# A nanobody against Collinsella RecX

An aspartate stands out on a helix of the regulatory protein RecX from Collinsella, offering an acidic group among aromatic and basic neighbours. It belongs to the mostly helical site addressed here by a 123-residue nanobody. None of these binders has been made or assayed, so all structures and outcomes are computed predictions.

Target sequence, possibly a single domain: MSDIASAAVFFPEKAAVYQSSFQQVKPTSRLVLTLMDGSERTFRVPMRVGRILQADLDALPQSASEAVDYIDSLQRRVAFSYLVDVLSRRDHSTKEIQDKLKGQGFSPSSIESAVEKARQSRYLDDARFASYFVDERVRRGWGRIKIEQELQRRGVDPAEIPGYPEEFFDEQSDVERAAALLARKSIPENKPFEKLVRHLMSKGFSYSIARDAVQQRLCRDS

Starting nanobody: QVQLQESGGGLVQAGGSLRVSCAASGRRLVLYVMAWFRQAPGKEREFLAAMSLAGFARYGDSVRGRFTISRDYAKNSVDLQLDGLRPEDTAVYYCAADDDGPLGLPSGDYQYWGQGTQVTVSS

The two are predicted to dock like this:
């Protein structure tokens, strides 16, 4: 008979929590079930889930299989609550949310459940996230290549953005944006063409856009 | 099923502080989204604060920086610390709870409500 004889929650030491905060990996708590036959089952759960379990251990079913289901259900509820809290502060990509939930120690199944629920409720929408991201980064002076690299790191394929790239970029306006960045920069005394092109490419502009903008800058001042 | 009871209301001078508490019988509040609202005579119920199941706190704009929501696990209560009180804060203060609903959002419908506690701020 797989009934539970006892249950306890263990939290990590303060030193371990402090170290994990610097590395952005949150330590987890442990729920230990001791079964009637003396065997043990251990579950790693997020700290908040552990707090809830510790505060209400009497809510655990006596059956081990039902207790596992209860723990899984609780993780799904808390994961979704965490997701909504994070999204209430700003929009996120699906990958950003998955990474945050994983960093909190949520199980893969609870993460999948929370993300699916969030998509159905429109709390997550990668096309919406990406459209705002592109507009905001263009205003900050980023070139298209850097923007696309950052979108890919955040799990978004630029090809899936409505109206991309034509509604966000065109060659003439990109040259004008790059030239505006150069207008505030002094012309280097040594190898000015090469250095200015490298500068613009470091901002994410293509070589052809950077070349054209630098040619305009250097021709005007010659 | 949970029954909620507020306490800690009373008369206080402007600029003073009070702590109102929401306690439950029969159920642990740790599994609930908890919120505080208030209602002055002739006015609509106003959202003050909420604490999500994940432990995040949210505040209404009129009270941000002055009110603080917290859980007391030992007392099975959720408290609202009221600082910098003004005569405009005079109202009946209600706690609310939900185990499936609004995720701590200001406009959510809460399933369980307390009876309220009167807070009166004199000028």
């Amino acid at each position: 008979m797989s009934d539970i004889a006892s249950a306890a929650v263990f939290f990590p030491e303060k030193a371990a929590v402090y170290q994990s905060s610097f590395q952005q990996v949150k330590p987890t708590s442990r729920l230990v079930l001791t079964l009637m036959d003396g065997s043990e089952r251990t579950f790693r759960v997020p700290m908040r889930v552990g707090r809830i379990l510790q505060a209400d251990l009497d809510a655990l079913p006596q059956s081990a299989s039902e207790a596992v289901d209860y723990i899984d259900s609780l993780q799904r509820r808390v994961a979704f609550s965490y997701l909504v809290d994070v999204l209430s502060r700003r929009d996120h990509s699906t990958k950003e949310i998955q990474d945050k939930l994983k960093g909190q120690g949520f199980s893969p199944s609870s993460i999948e459940s929370a993300v699916e629920k969030a998509r159905q409720s429109r709390y997550l929408d990668d096309a919406r996230f990406a459209s705002y991201f592109v507009d905001e980064r263009v205003r900050r002076g980023w070139g298209r290549i850097k923007i696309e690299q950052e979108l890919q790191r955040r799990g978004v394929d630029p090809a899936e953005i409505p109206g991309y790239p034509e509604e966000f970029f065109d060659e003439q306006s990109d040259v004008e944006r790059a030239a505006a960045l150069l207008a505030r920069k002094s012309i280097p005394e040594n190898k000015p063409f090469e250095k200015l092109v490298r500068h613009l490419m470091s901002k994410g502009f293509s070589y052809s856009i950077a070349r054209d903008a630098v040619q305009q800058r250097l021709c005007r001042d010659s | 099923q949970v029954q909620l009871q507020e306490s800690g209301g009373g008369l206080v001078q402007a600029g003073g502080s009070l702590r109102v508490s929401c306690a439950a019988s029969g159920r642990r509040l740790v599994l609930y989204v908890m919120a505080w609202f208030r209602q002055a005579p002739g006015k609509e119920r106003e959202f003050l604060a909420a604490m999500s199941l994940a432990g995040f706190a949210r505040y209404g704009d009129s009270v941000r920086g002055r009110f603080t929501i917290s859980r007391d696990y030992a007392k099975n209560s959720v408290d609202l610390q009221l600082d910098g009180l003004r005569p405009e804060d005079t109202a009946v203060y209600y706690c609310a709870a939900d185990d499936d609903g609004p995720l701590g959002l200001p406009s959510g419908d809460y399933q369980y409500w307390g009876q309220g506690t009167q807070v009166t701020v004199s000028s």

Numbering runs sequentially along each chain, not by an antibody scheme. At the start, the binder's CDR2 meets the target's aspartate, D85, along with S81 and Y82. CDR1 lies against target I52, A55 and D56, and CDR3 against F80 and V84. Each round modifies the current lead, the best design so far.

## Round 1: R58Y and P106N

Together, R58Y in CDR2 and P106N in CDR3 are predicted to be helpful. R58 forms a salt bridge with target D85 and a hydrogen bond with S88. Tyrosine hydrogen-bonds to both and also packs against them, which may repay the lost charge pairing. Position 106 has no lasting target contact either way, and binder L103 loses its packing against target V84. The credit cannot be divided, and both replacements enter the current lead.

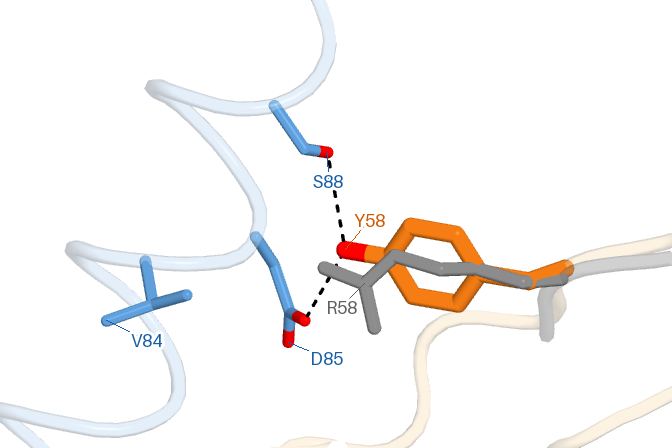
R58Y beside target V84, D85 and S88, with the old side chain gray, the new one orange and target residues blue. Dashes in these pictures mark polar contacts in a single prediction; the description keeps to bonds found in a majority of the models.

## Round 2: A54M

With A54M in CDR2, computed binding goes down. The alanine packs against target S81 and Y82 while its backbone hydrogen-bonds to R48 and S81. Methionine packs against R48 and Y82 but gives up those bonds. Binder L53 gains contact with S81, whereas F56 loses Y82. The longer side chain probably keeps the loop's backbone from its partners, and alanine stays.

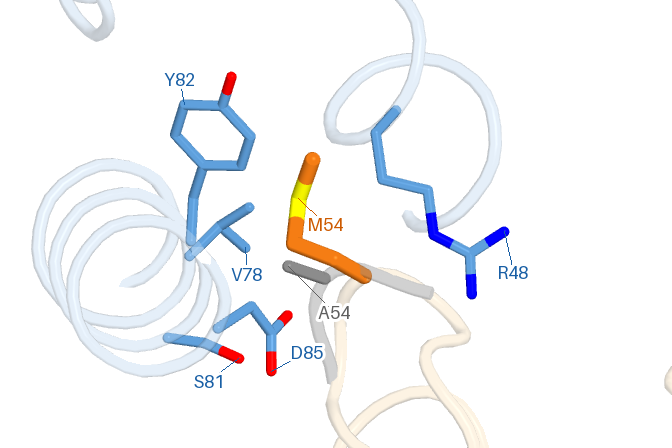
A54M with target R48, V78, S81, Y82 and D85.

## Round 3: F56L

The CDR2 replacement F56L is inferior by the score. Phenylalanine spans target Y82, D85 and R89, while leucine reaches only D85. Hydrophobicity alone seems insufficient where a broad, flat ring can cover more of the helix.

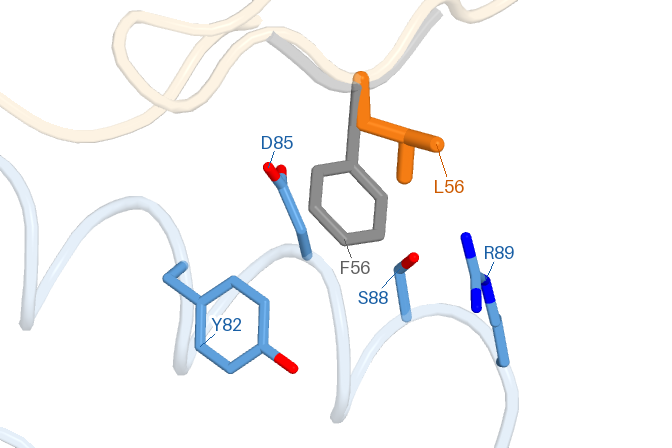
F56L with target Y82, D85, S88 and R89.

## Round 4: S52D

S52D, also in CDR2, makes the nanobody far less likely to bind, by the model. Serine donates a hydrogen bond to target D85. The variant has no reliable placement on the target, so its contacts cannot be read. Aspartate would remove the donor and bring like charges together, a plausible cause.

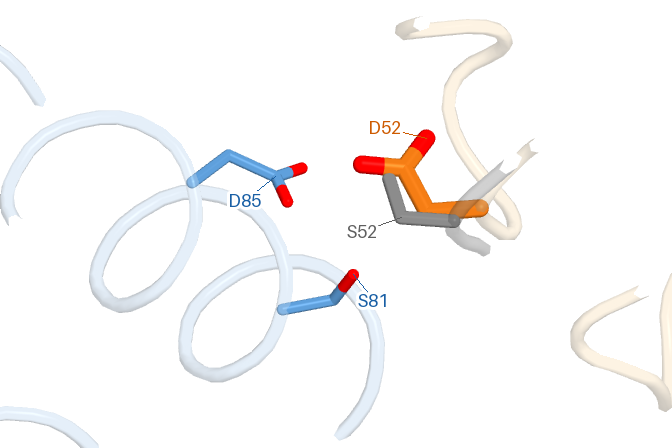
S52D near target S81 and D85, with the variant laid onto the earlier design's pose.

## Round 5: R28K

Computed binding goes up with R28K in CDR1. Both side chains are positively charged, and both rest against D56 in a target loop, so the contacts do not explain the gain. K28 joins the current lead.

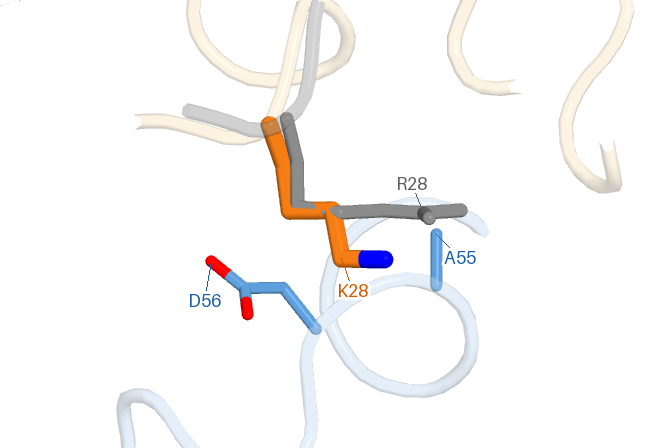
R28K with target A55 and D56.

## Round 6: F56S and P102F

Combining F56S in CDR2 with P102F in CDR3 is predicted to be very harmful. In the current lead, F56 packs against target Y82 and D85, and P102 against F80 and V84. After the change, the model cannot settle on a bound arrangement. Separate packing sites are altered at once, so this round cannot apportion the damage.

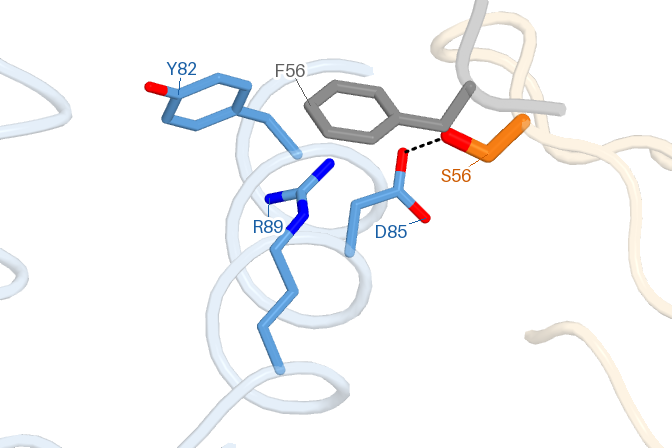
F56S with target Y82, D85 and R89.

## Round 7: P102F

Alone, P102F is inferior by the score. Proline's compact ring sits against target F80 and V84, whereas phenylalanine finds no stable contact. Binder L53 also loses its backbone hydrogen bond to target R48, although a like-charge approach between binder R71 and R48 disappears too. Proline may supply both a close fit and a useful loop shape. The steeper fall in round 6 suggests that F56S adds harm of its own.

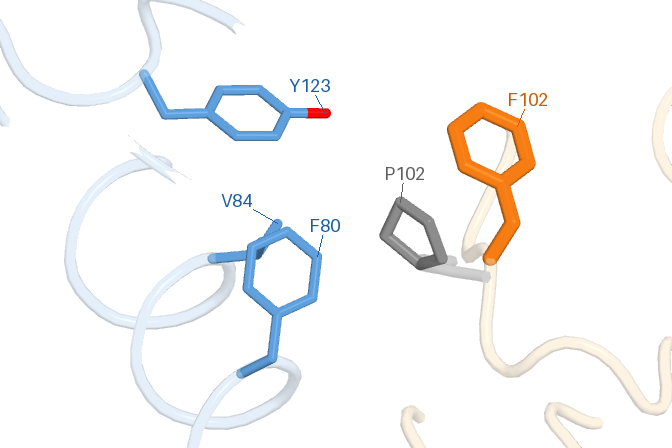
P102F with target F80, V84 and Y123.

## Round 8: L31F

L31F in CDR1 sends computed binding sharply down. Leucine packs against target I52, and its backbone hydrogen-bonds to R77. Phenylalanine keeps I52 and reaches D56, but the bond to R77 is gone. The rigid ring may be too bulky to let the backbone sit close.

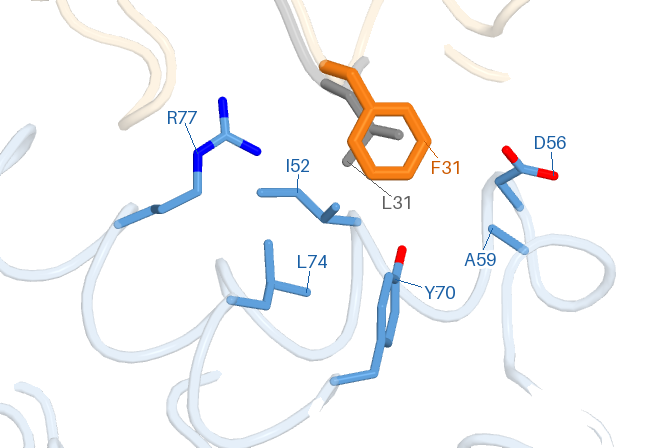
L31F with target I52, D56, A59, Y70, L74 and R77.

## Round 9: Y58W

By the model, Y58W in CDR2 leaves the nanobody less likely to bind. Tyrosine both hydrogen-bonds to and packs against target D85 and S88. Tryptophan retains only the bond to D85 and the packing on S88. Its ring NH can donate a hydrogen bond but cannot also accept one as a hydroxyl can, and its larger shape apparently fits less well.

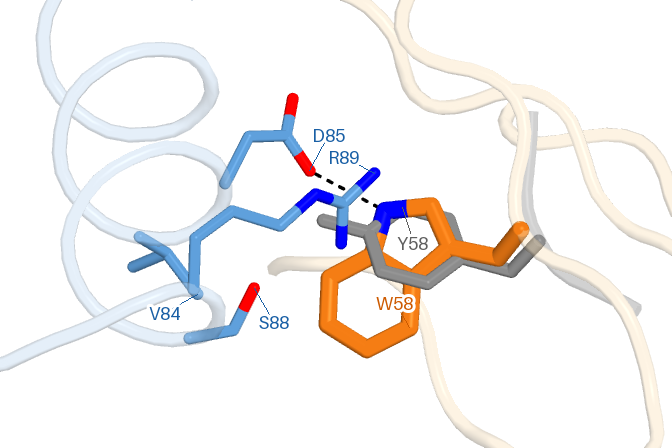
Y58W with target V84, D85, S88 and R89.

## Round 10: S52G

The CDR2 replacement S52G is predicted to be strongly harmful. Glycine removes the hydroxyl that bonds to target D85, and no dependable pose emerges. Since glycine adds neither charge nor bulk, repulsion need not be the whole explanation for round 4. The serine's hydrogen bond itself probably matters, though glycine may also loosen the loop.

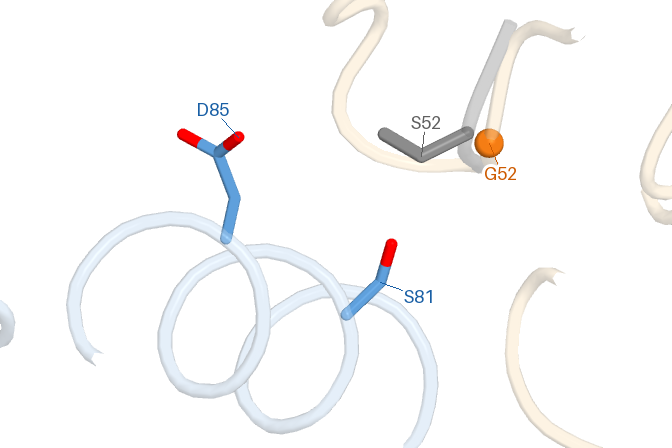
S52G with target S81 and D85.

## Round 11: P102F and G104L

Computed binding goes down when P102F is paired with G104L in CDR3. F102 touches target F80 but misses V84, which proline also covers. Position 104 makes no persistent contact as glycine or leucine, so the extra hydrophobic group offers no visible compensation. Neither replacement is kept.

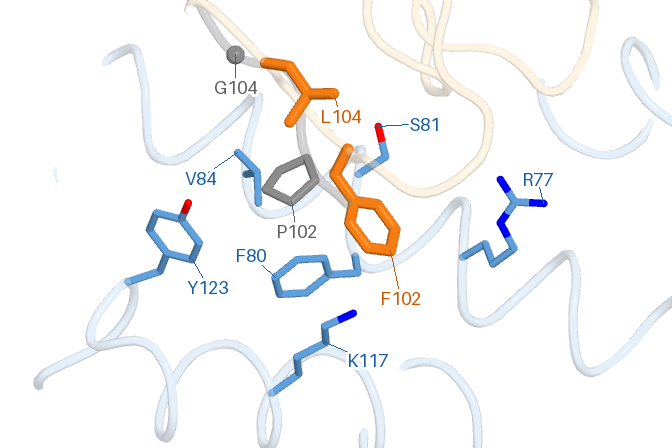
P102F and G104L with target R77, F80, S81, V84, K117 and Y123.

## Round 12: V33N

V33N in CDR1 is superior by the score. Valine has no regular contact with the target, and asparagine only grazes S81. Binder L53 meanwhile trades its backbone hydrogen bond to S81 for packing against it. A polar amide may suit the serine's surroundings, but these small shifts give no clear explanation. N33 is carried into the current lead.

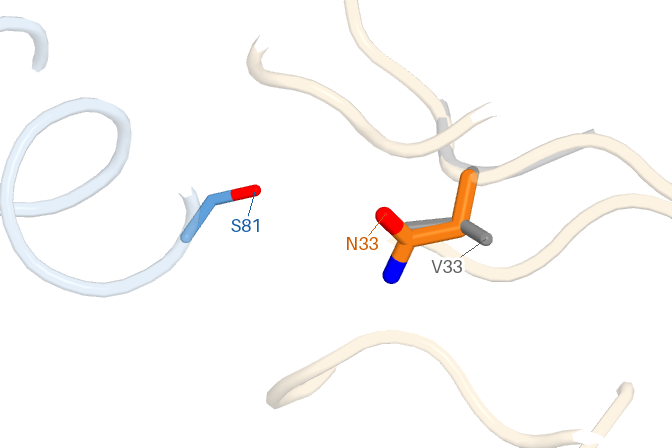
V33N with target S81.

## Round 13: P102F and L103G

The CDR3 pair P102F and L103G is predicted to be harmful. F102 packs against target F80, K117, S121 and Y123, but leaves the V84 contact held by proline. Position 103 has no consistent contact before or after, and binder L53 regains its backbone bond to S81. The wider reach apparently does not make up for losing V84 or the loop's rigidity, though the two effects are not isolated here.

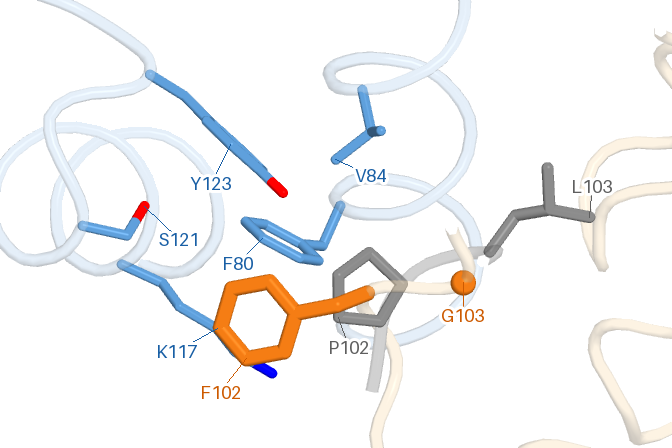
P102F and L103G with target F80, V84, K117, S121 and Y123.

## Round 14: P102L

With P102L in CDR3, the model finds binding less likely. Leucine keeps target F80 and exchanges V84 for Y123, while binder Y58 stops packing against S88. Like phenylalanine, it misses V84, suggesting that proline's shape counts for more than added hydrophobic area.

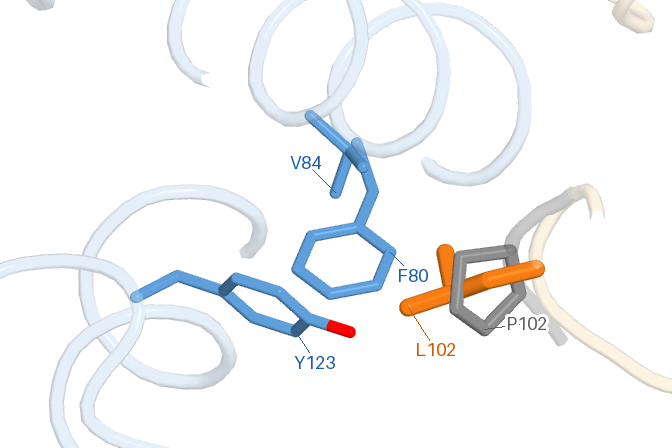
P102L with target F80, V84 and Y123.

## Round 15: S52T and F56Y

S52T and F56Y together in CDR2 are far inferior by the score. Threonine preserves the hydrogen bond to target D85 and adds packing there. Tyrosine keeps D85 but contacts R89 in place of Y82. Crowding by the extra methyl group or the loss of Y82 could be responsible, and neither replacement is tested alone. Keeping the bond to D85 is evidently not enough.

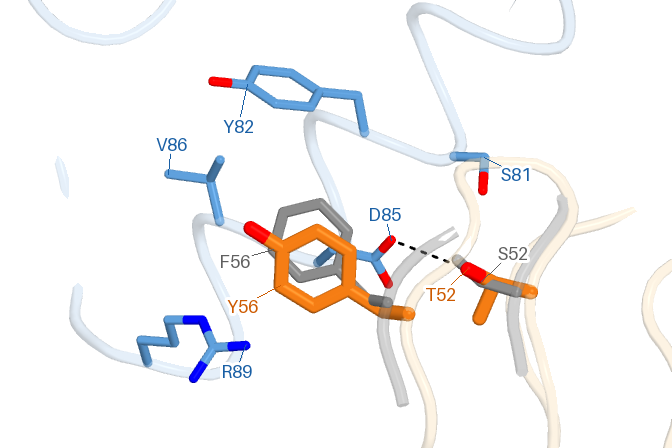
S52T and F56Y with target S81, Y82, D85, V86 and R89.

## The resulting design

The best design is the lead from round 12, carrying R28K, V33N, R58Y and P106N. It is far more likely to bind than the starting nanobody, by the model, and its interface is predicted with confidence.

Final sequence: QVQLQESGGGLVQAGGSLRVSCAASGRKLVLYNMAWFRQAPGKEREFLAAMSLAGFAYYGDSVRGRFTISRDYAKNSVDLQLDGLRPEDTAVYYCAADDDGPLGLNSGDYQYWGQGTQVTVSS

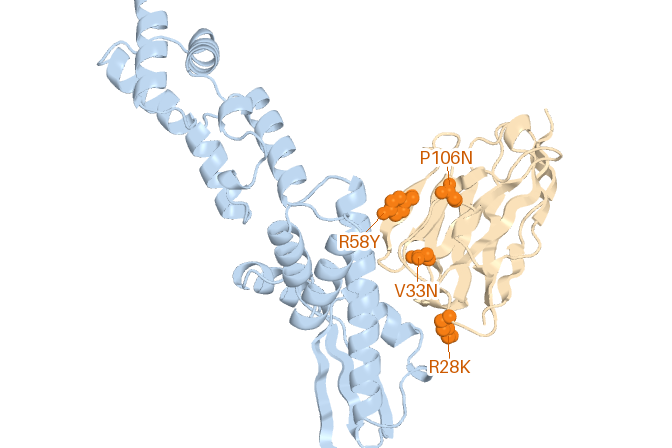
The whole final complex, with the target pale blue, the binder pale orange and the side chains that differ from the start as orange spheres.

## What the target wants

The predictions favor a closely fitted CDR2 around target D85: a small hydroxyl donor at binder position 52, phenylalanine at 56 against Y82, and tyrosine at 58 linking D85 and S88. Alanine at 54 lets the backbone bond to target S81, leucine at 31 packs on I52 while bonding through its backbone to R77, and proline at 102 covers F80 and V84. Lysine at 28 and asparagine at 33 are also preferred, for less clear reasons. Binder V30, L53, Y73 and D99 supply further contacts but are never varied.

The computed results argue against an acid or glycine at 52, a smaller side chain at 56, the S52T and F56Y pair, and added bulk at 31, 54, 58 or 102. On this surface, reaching new residues appears to be worth less than preserving close packing and well-placed hydrogen bonds.